Our starting design is an 80-residue helical minibinder: MEEFIEVLFEKLEEYGEHGENIISYIDSANEEEPLTLSEVRNILENFISMHPEAFGGMDSAETVDAIVEETEETLEEEQS

It sits against a bacterial transcriptional regulator of the PadR family: MKRAEEFLPLSQATYYILLSLREVRHGYGIIKDVEEISHGEVSMGPGTLYGALGKLEKQSIITKSKEIKGDRRKFYELTFLGKEVLLLEFKRLNSLVDNAKEYIEQLEGENNDNKEV

The two are predicted to dock like this:
Amino acid sequence: MKRAEEFLPLSQATYYILLSLREVRHGYGIIKDVEEISHGEVSMGPGTLYGALGKLEKQSIITKSKEIKGDRRKFYELTFLGKEVLLLEFKRLNSLVDNAKEYIEQLEGENNDNKEV
Amino acid sequence: MEEFIEVLFEKLEEYGEHGENIISYIDSANEEEPLTLSEVRNILENFISMHPEAFGGMDSAETVDAIVEETEETLEEEQS
């Protein structure tokens, strides 16, 4: 049995792929949504995407949706494990930000004090 | 271009799951916005370069050229 913690941390690309699969999507739709969500910071070629999808499917993090008659497009969705992986990564990222807040605010205050020198 | 793509898909079926992935992606992309031949070539090369052994282990550009030329020859025969 695989546990979600074993797959963390995610690469940025993988994180956005799982985010895009909050809804059932085909590969082209995943690429477009990743670009949109990331505001262009993450873009990937279709070969790279399908390599990642194959790996995620082998890991049971995603699965192919049921085949639609007459449709050659492959649709993907998160498994239960995939939803857990995504949620845990989100919590991990939140903790990183929360743990840093006090020190970042202090650092910004030091920069303002340096103007006096 | 639709006729070219349909013949291309027939050729790609020979490559198993890798061919099916290309078919799925091109079909999706072309439905959203019509693809040019240049865009189709770029997609093919992007996929093939990731899995050279599945496509004969040759240079990806040479493989793309061969597939496109074969598709064009088949399409010309069907239209004559």
């Amino acid at each position: 049995m695989k546990r979600a913690e074993e797959f963390l941390p995610l690469s940025q690309a993988t994180y956005y792929i799982l985010l895009s699969l909050r809804e059932v999507r085909h590969g082209y739709g995943i690429i477009k949504d990743v670009e949109e969500i990331s505001h262009g910071e993450v873009s990937m070629g279709p070969g790279t995407l399908y390599g990642a999808l194959g790996k995620l499917e082998k890991q049971s993090i995603i699965t192919k949706s049921k085949e639609i008659k007459g449709d050659r497009r492959k649709f993907y969705e998160l498994t239960f494990l995939g939803k857990e992986v995504l949620l845990l990564e989100f919590k991990r990222l939140n903790s990183l930000v929360d743990n840093a807040k006090e020190y970042i605010e202090q650092l910004e205050g030091e920069n303002n004090d340096n103007k006096e020198v | 271009m639709e006729e070219f793509i349909e013949v291309l898909f027939e050729k790609l079926e020979e490559y198993g799951e890798h061919g099916e992935n290309i078919i799925s992606y091109i079909d999706s992309a072309n439905e959203e916005e019509p693809l040019t031949l240049s865009e189709v070539r770029n997609i093919l090369e992007n996929f093939i370069s990731m899995h050279p052994e599945a496509f004969g282990g040759m240079d990806s550009a040479e493989t793309v050229d061969a597939i496109v030329e074969e598709t064009e020859e088949t399409l010309e025969e069907e239209q004559s």

Every structure and every verdict on binding here comes from prediction, and none from measurement.

The binder's second helix supplies most of the interface. Its Y25 lies among target G27, Y28, I31, P46 and Y50, while its S24 hydrogen bonds to the backbone of target K74, in a basic loop that also holds R72 and R73. From the first helix, binder E6 and F9 reach target R72. From the third, binder N46, F47 and M50 cover target G45, P46, G47 and Y50. Each round makes swaps in the incumbent, the best design so far, and is judged against it.

Evaluate E6K/N21A/Y25V: better binder, worse binder, or equivalent? Worse, by prediction. In the incumbent, binder E6 forms a salt bridge with target R72, binder N21 hydrogen bonds to target K74, and binder Y25 spreads its ring across the target. The swaps reverse a charge, remove an amide and shrink the ring to a short branch. No reliable pose emerges, and any of the three could be responsible.

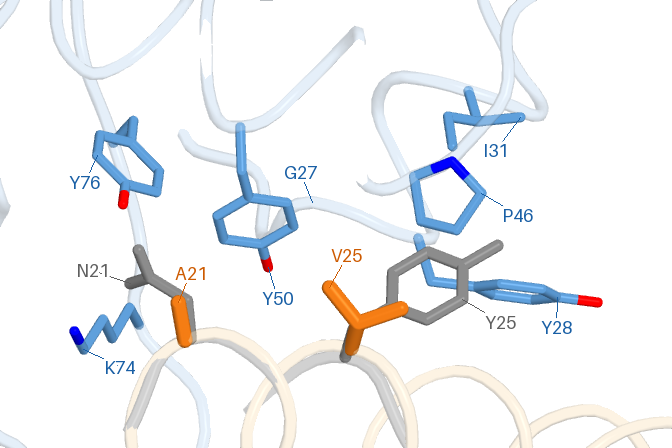
Y25V and N21A, overlaid on the incumbent's pose near target Y28, Y50 and K74, with old side chains gray, new ones orange and target residues blue. Here and below, any dashes link polar atoms that lie close in one sampled model; the text goes by what most predictions agree on, which may be fewer bonds.

Is the binder improved by Y25I alone? It appears not; predicted binding worsens. The tyrosine reaches from target Y28 and I31 to P46 and Y50, whereas the isoleucine variant cannot be placed with confidence. Isoleucine is hydrophobic but short and branched, which suggests that this site asks for more than greasiness.

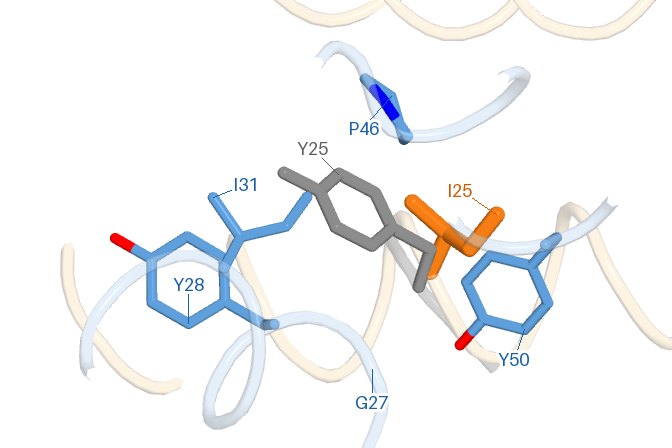
Y25I, overlaid on the incumbent's pose among target G27, Y28, I31, P46 and Y50.

What happens to affinity when E6W/N21P/Y25I/F47Y is introduced? Predicted affinity falls, and the docking becomes uncertain. We already know that Y25I hurts alone. Proline may also disrupt the binder's second helix, tryptophan cannot keep the salt bridge to target R72, and F47Y adds a hydroxyl to a ring lying against target P46, G47 and Y50.

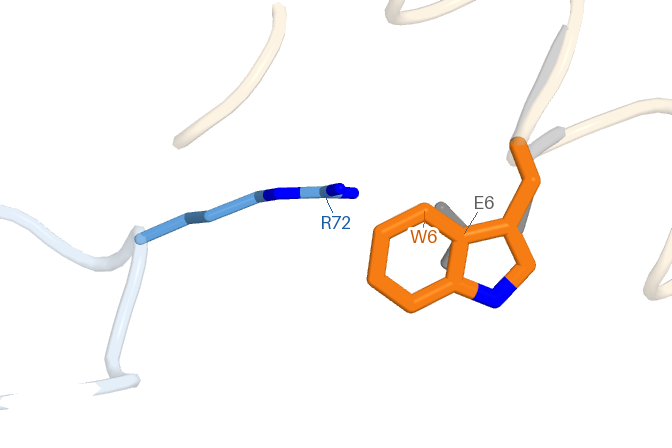
E6W, overlaid on the incumbent's pose beside target R72.

Does E6W/S28N/E31Q/N46V make a better binder, a worse one, or an equivalent? The prediction is a worse one, with no dependable pose. Binder E6 and E31 pair with target R72 and R73 in the incumbent, and both lose their charge. Valine lacks the amide of binder N46, which hydrogen bonds to the backbone of target G47, and S28N adds bulk beside target H26 and Y28. We cannot separate these costs.

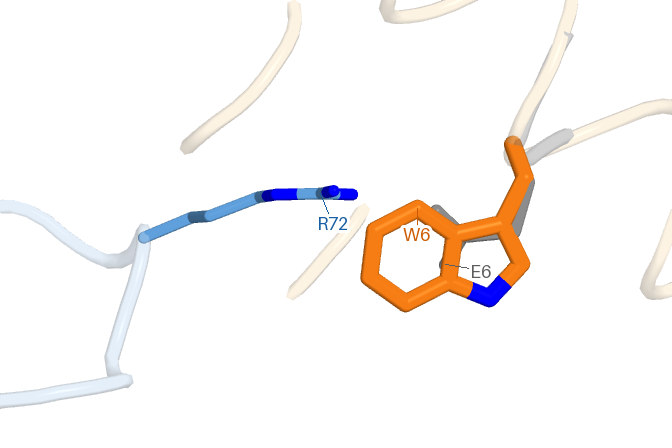
E6W and target R72, with the variant superimposed on the incumbent's pose.

Does S28G improve the binder? It appears so; predicted binding strengthens, and this becomes the incumbent. The serine, on the second helix, presses against target H26, Y28 and R73, while glycine only grazes them. Glycine usually costs a helix some stability, so a plausible reading is that space is tight here and removing the side chain lets the helix settle more comfortably.

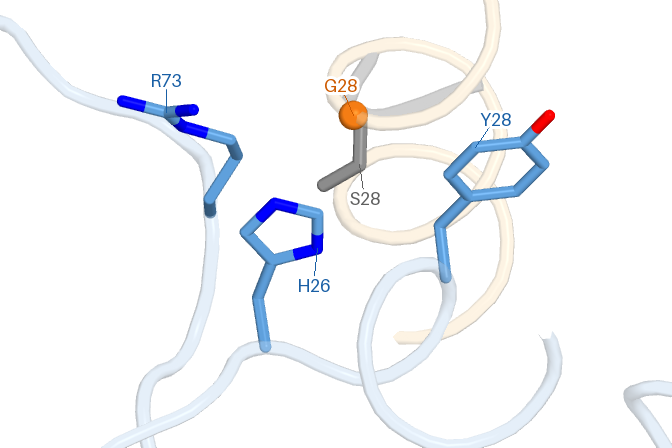
S28G beside target H26, Y28 and R73.

What does Y25V, on its own, do to affinity? Computed affinity falls sharply. Where the binder's tyrosine meets target G27, Y28, I31, P46 and Y50, valine leaves no trustworthy pose to inspect. This round isolates a swap we first saw in company, and the likely trouble is that valine cannot span the surface a ring covers.

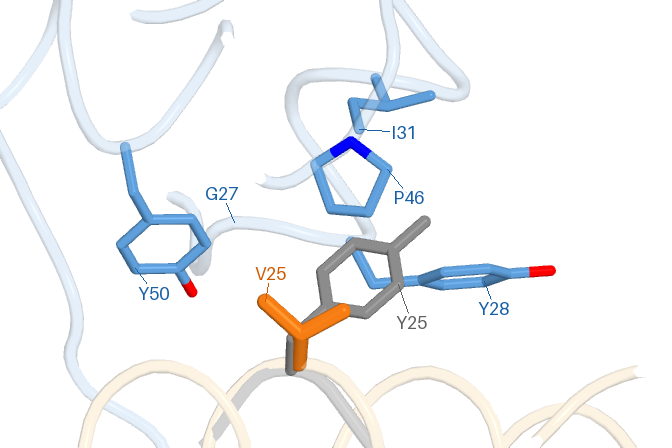
Y25V, overlaid on the incumbent's pose among target G27, Y28, I31, P46 and Y50.

Consider E6W/A29W/E31W: better, worse, or equivalent? Far worse, as modelled, and without a settled pose. In the incumbent, binder E6 pairs with target R72, binder A29 rests on target Y28, and binder E31 just brushes target R73. Tryptophan offers plenty of surface but needs room, so crowding, perhaps where the alanine sits, may compound the loss of two acids.

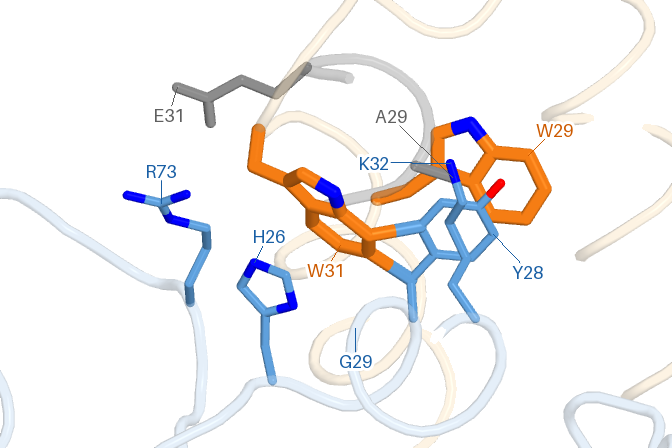
E31W and A29W near target H26, Y28, K32 and R73.

Is the binder improved by N21A/A29I/E31W? It appears not; predicted binding worsens greatly, and no clear placement survives. Binder N21 lies against target Y50 and hydrogen bonds to target K74, a bond that alanine's side chain cannot make. The other swaps again enlarge residues facing target Y28 and R73. Either the lost bond or the added bulk could explain the result.

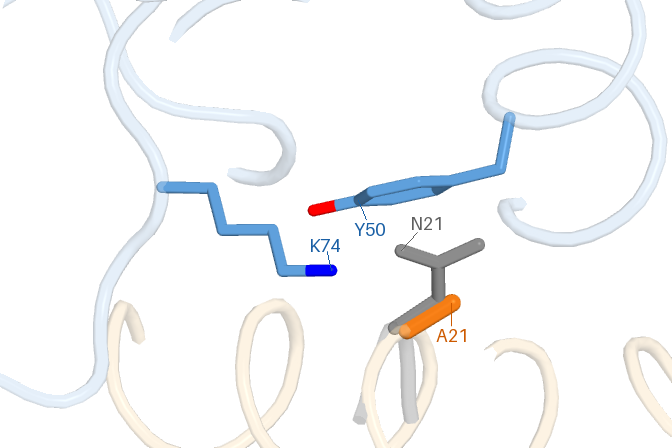
N21A, overlaid on the incumbent's pose near target Y50 and K74.

How does affinity respond to E6R/N21D/Y25F/E31N? It falls in the prediction. Binder F25 keeps the tyrosine's neighbours, but binder D21, though still on target Y50, loses the hydrogen bond to target K74. Binder R6 has no lasting contact, and binder N31 only skims target R73. Elsewhere, binder F9 leaves target R72, binder E13 and E20 pair with that arginine, E20 abandoning target K74, and binder E32 pairs with target K32. The ring seems able to hold its place, yet the new salt bridges bring no net gain.

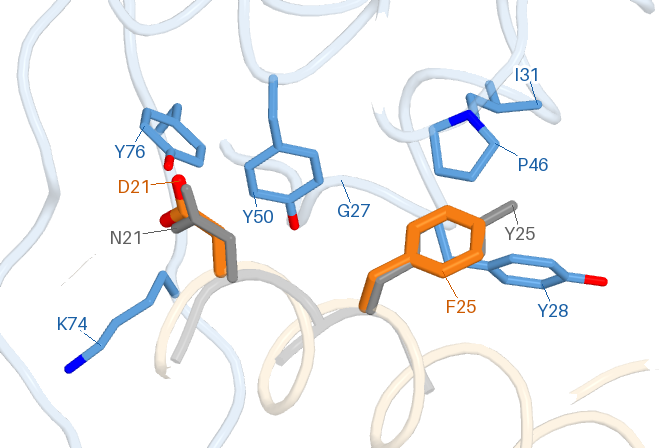
Y25F and N21D near target Y28, I31, P46, Y50 and K74.

Evaluate F9A/I23G/D27L/F47K: is it better, worse, or the same? It is predicted to be a much worse binder, with its position unresolved. Binder F9, I23 and D27 all lean on target R72 in the incumbent, and the first two are cut away. F47K meanwhile puts a charge where a ring covers target P46, G47 and Y50. Both patches probably suffer.

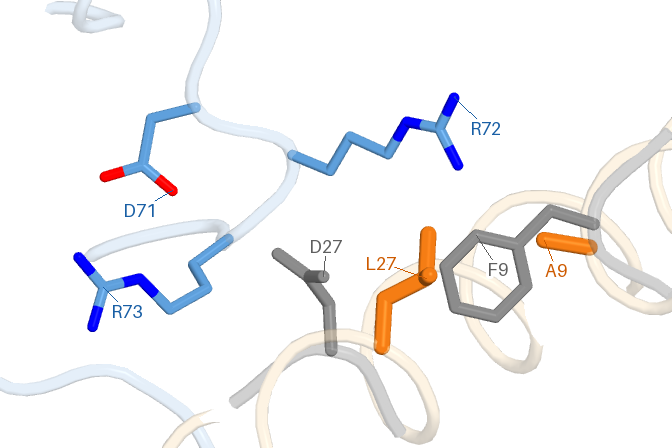
D27L and F9A, overlaid on the incumbent's pose by target D71, R72 and R73.

Does E17D/N21T/S24T/D27N improve the design? Apparently not; modelled binding is far weaker, and no convincing pose remains. These second-helix swaps are chemically mild, but binder N21 and S24 both hydrogen bond to target K74. Threonine branches next to the backbone and may spoil that geometry. Binder E17, which grazes target K64, and binder D27, near target D71, change too, so the cause stays open.

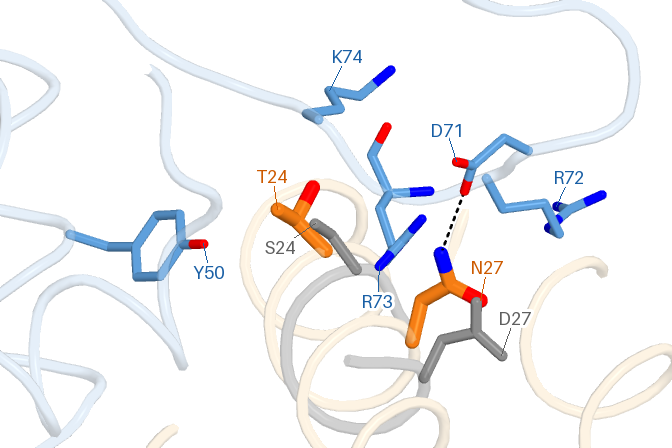
S24T and D27N near target Y50, D71, R72, R73 and K74.

What happens to affinity with E20R/Y25L/F47A? Predicted affinity drops steeply, and the binder finds no definite seat. Binder E20 forms a salt bridge with target K74, which arginine would tend to repel. Binder Y25 and F47 both lie on target P46 and Y50, so shrinking them together probably leaves that patch poorly covered.

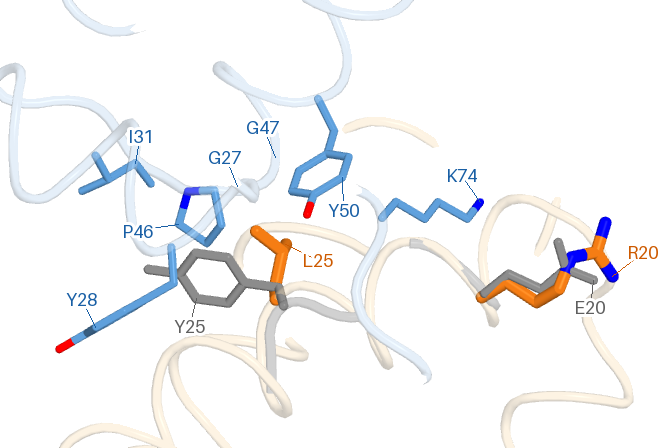
Y25L and E20R, overlaid on the incumbent's pose near target Y28, P46, Y50 and K74.

Take F47I/H51F/M58Q: better binder, worse binder, or equivalent? Better, by prediction, and all three swaps are carried forward. On the third helix, binder I47 keeps target P46 and Y50 while giving up target G47. In the following loop, binder H51 has no stable contact, but its replacement F51 reaches target Y50. Binder position 58 stays out of contact. Wider hydrophobic cover around the target tyrosine is a reasonable explanation, although no swap is tested alone.

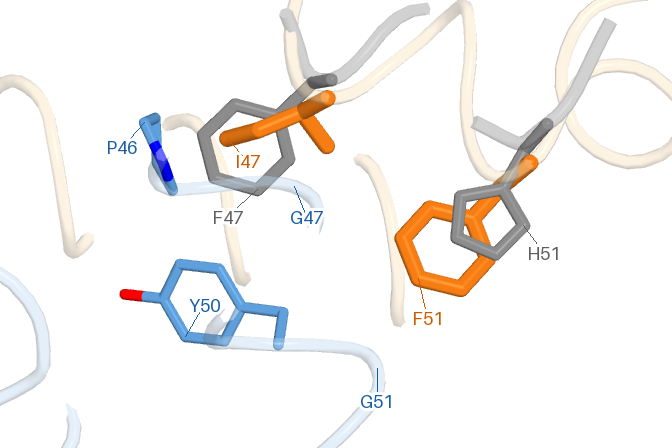
F47I and H51F against target P46, G47, Y50 and G51.

Is the new incumbent improved by F9D/E20Y/D27E/A29I? It appears not; expected binding worsens severely, and the pose is in doubt. The swaps remove the ring on target R72 and the acid paired with target K74. They also lengthen an acid already close to target D71 and add bulk against target Y28. Any of these might contribute.

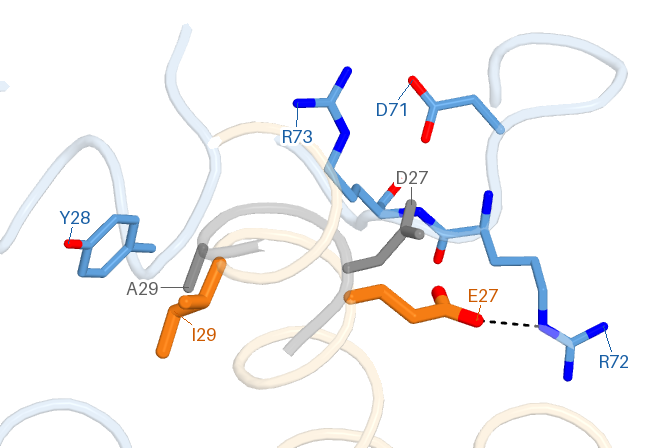
D27E and A29I near target Y28, D71, R72 and R73.

What becomes of affinity when Y25M is introduced? Computed affinity falls a long way. Binder M25 still touches target G27, Y28, I31 and P46, but it misses target Y50, which the tyrosine reaches. With only one swap in play, we can infer that a flexible chain is a poor substitute for a broad, rigid ring spanning the whole site.

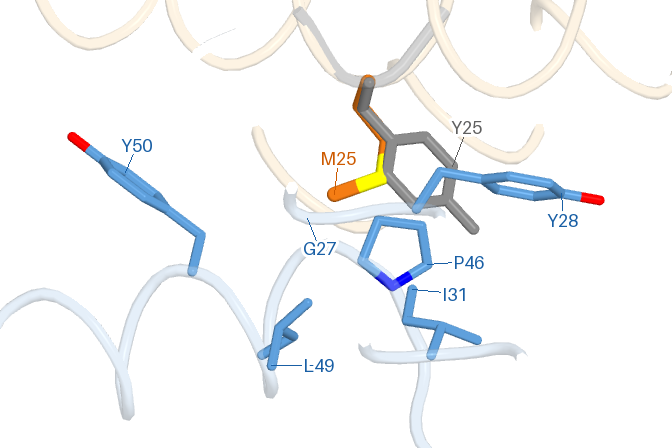
Y25M among target G27, Y28, I31, P46, L49 and Y50.

Is D27A better, worse, or equivalent? It is a better binder in the model and becomes the incumbent. Binder D27 rests on target R72 and R73 but also sits near the like charge of target D71. Alanine hardly touches the arginines, so relief of repulsion is the likeliest benefit. Binder E13 also replaces E6 as the partner of target R72, and binder E20 loses its salt bridge to target K74.

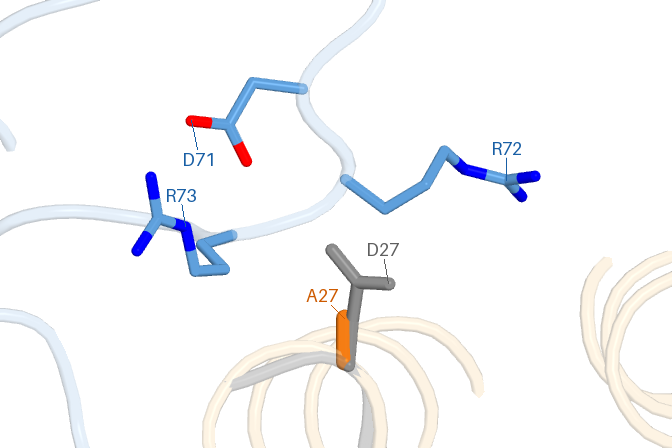
D27A beside target D71, R72 and R73.

Does F9D/I47L/F51G improve the binder? It seems not; predicted binding is far weaker. Binder D9 gains a salt bridge to target R72, but binder E13 and I23 let go of that arginine, and binder E31 loses its bridge to target R73. Binder L47 keeps target P46 without Y50, and F51G removes a ring that rests on target G51 in the incumbent. One new charge pair apparently cannot repay these losses.

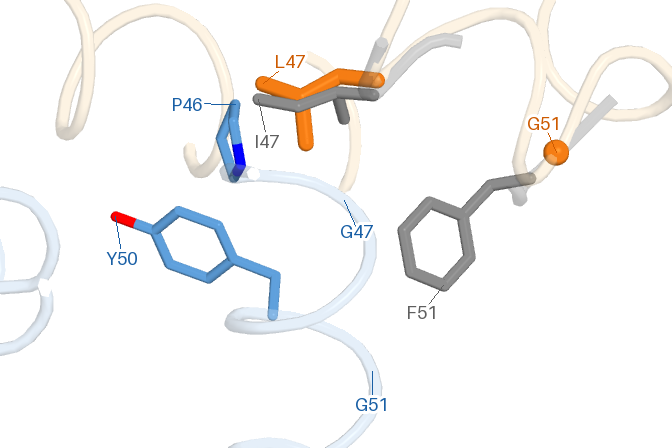
I47L and F51G near target P46, G47, Y50 and G51.

What happens to affinity with E45L/N46D/M50A/E78L? Predicted affinity rises, and all four swaps join the incumbent. Binder D46 stays on target G45 and P46 but loses the hydrogen bond to the backbone of target G47, a residue that binder A50 still touches. Binder positions 45 and 78 make no sustained contact before or after. Binder E20 gains a salt bridge to target R72, while binder E31 loses one to target R73. These contacts do not explain the gain.

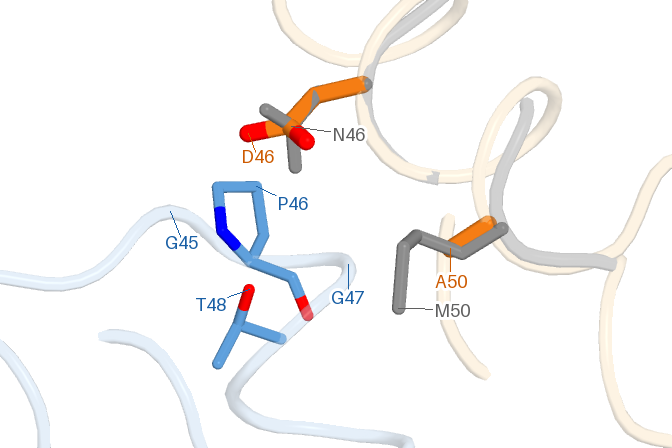
N46D and M50A beside target G45, P46, G47 and T48.

Evaluate N21S/Y25R/E32Y/I47V: better, worse, or equivalent? Far worse, the prediction says, with no secure pose. Binder N21, Y25 and I47 all touch target Y50 in the incumbent, and binder E32 lies on target Y28. Two of the side chains on target Y50 shorten and the third becomes charged, which plausibly undoes the packing there, though E32Y may matter too.

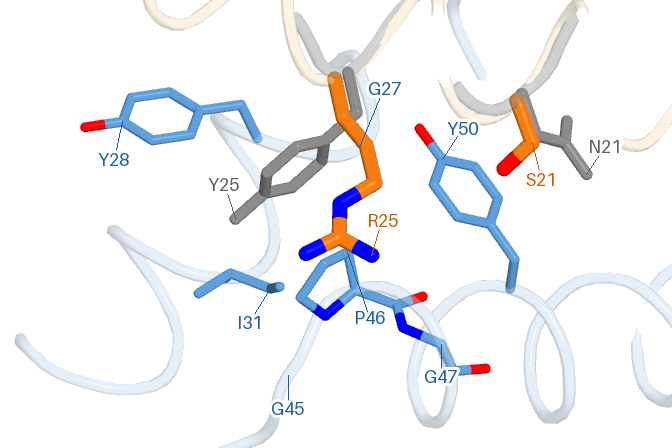
Y25R and N21S, overlaid on the incumbent's pose near target Y28, I31, P46 and Y50.

The best design therefore carries D27A/S28G/E45L/N46D/F47I/M50A/H51F/M58Q/E78L, has a confidently modelled interface, and is predicted to bind far better than the start: MEEFIEVLFEKLEEYGEHGENIISYIAGANEEEPLTLSEVRNILLDIISAFPEAFGGQDSAETVDAIVEETEETLEELQS

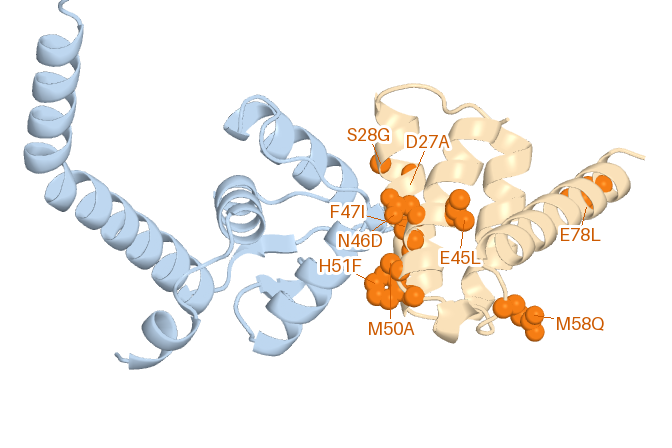
The final complex, with the target pale blue, the binder pale orange, and side chains that differ from the start as orange spheres.

So what does this target want from a binder? Most clearly, the predictions favor tyrosine at binder position 25, spanning target G27, Y28, I31, P46 and Y50. Isoleucine, valine and methionine each lose as single swaps, while phenylalanine keeps the contacts but appears only in a losing combination. Next door, they favor hydrophobic cover of target P46, Y50 and G51, supplied jointly by binder I47 and F51, with binder N21 also on target Y50.

Along the second helix, the predictions favor small side chains: alanine at binder position 27 and glycine at 28, each supported by a single swap. Binder S24, bonded to the backbone of target K74, and binder A29, on target Y28, seem worth keeping, though that evidence comes from combined swaps. Around target R72, the favored design pairs packing from binder F9 and I23 with salt bridges from binder E13 and E20. The things to avoid, on these predictions, are an acid beside target D71, extra bulk against target Y28, and the loss of ring or hydrophobic contact around target Y50.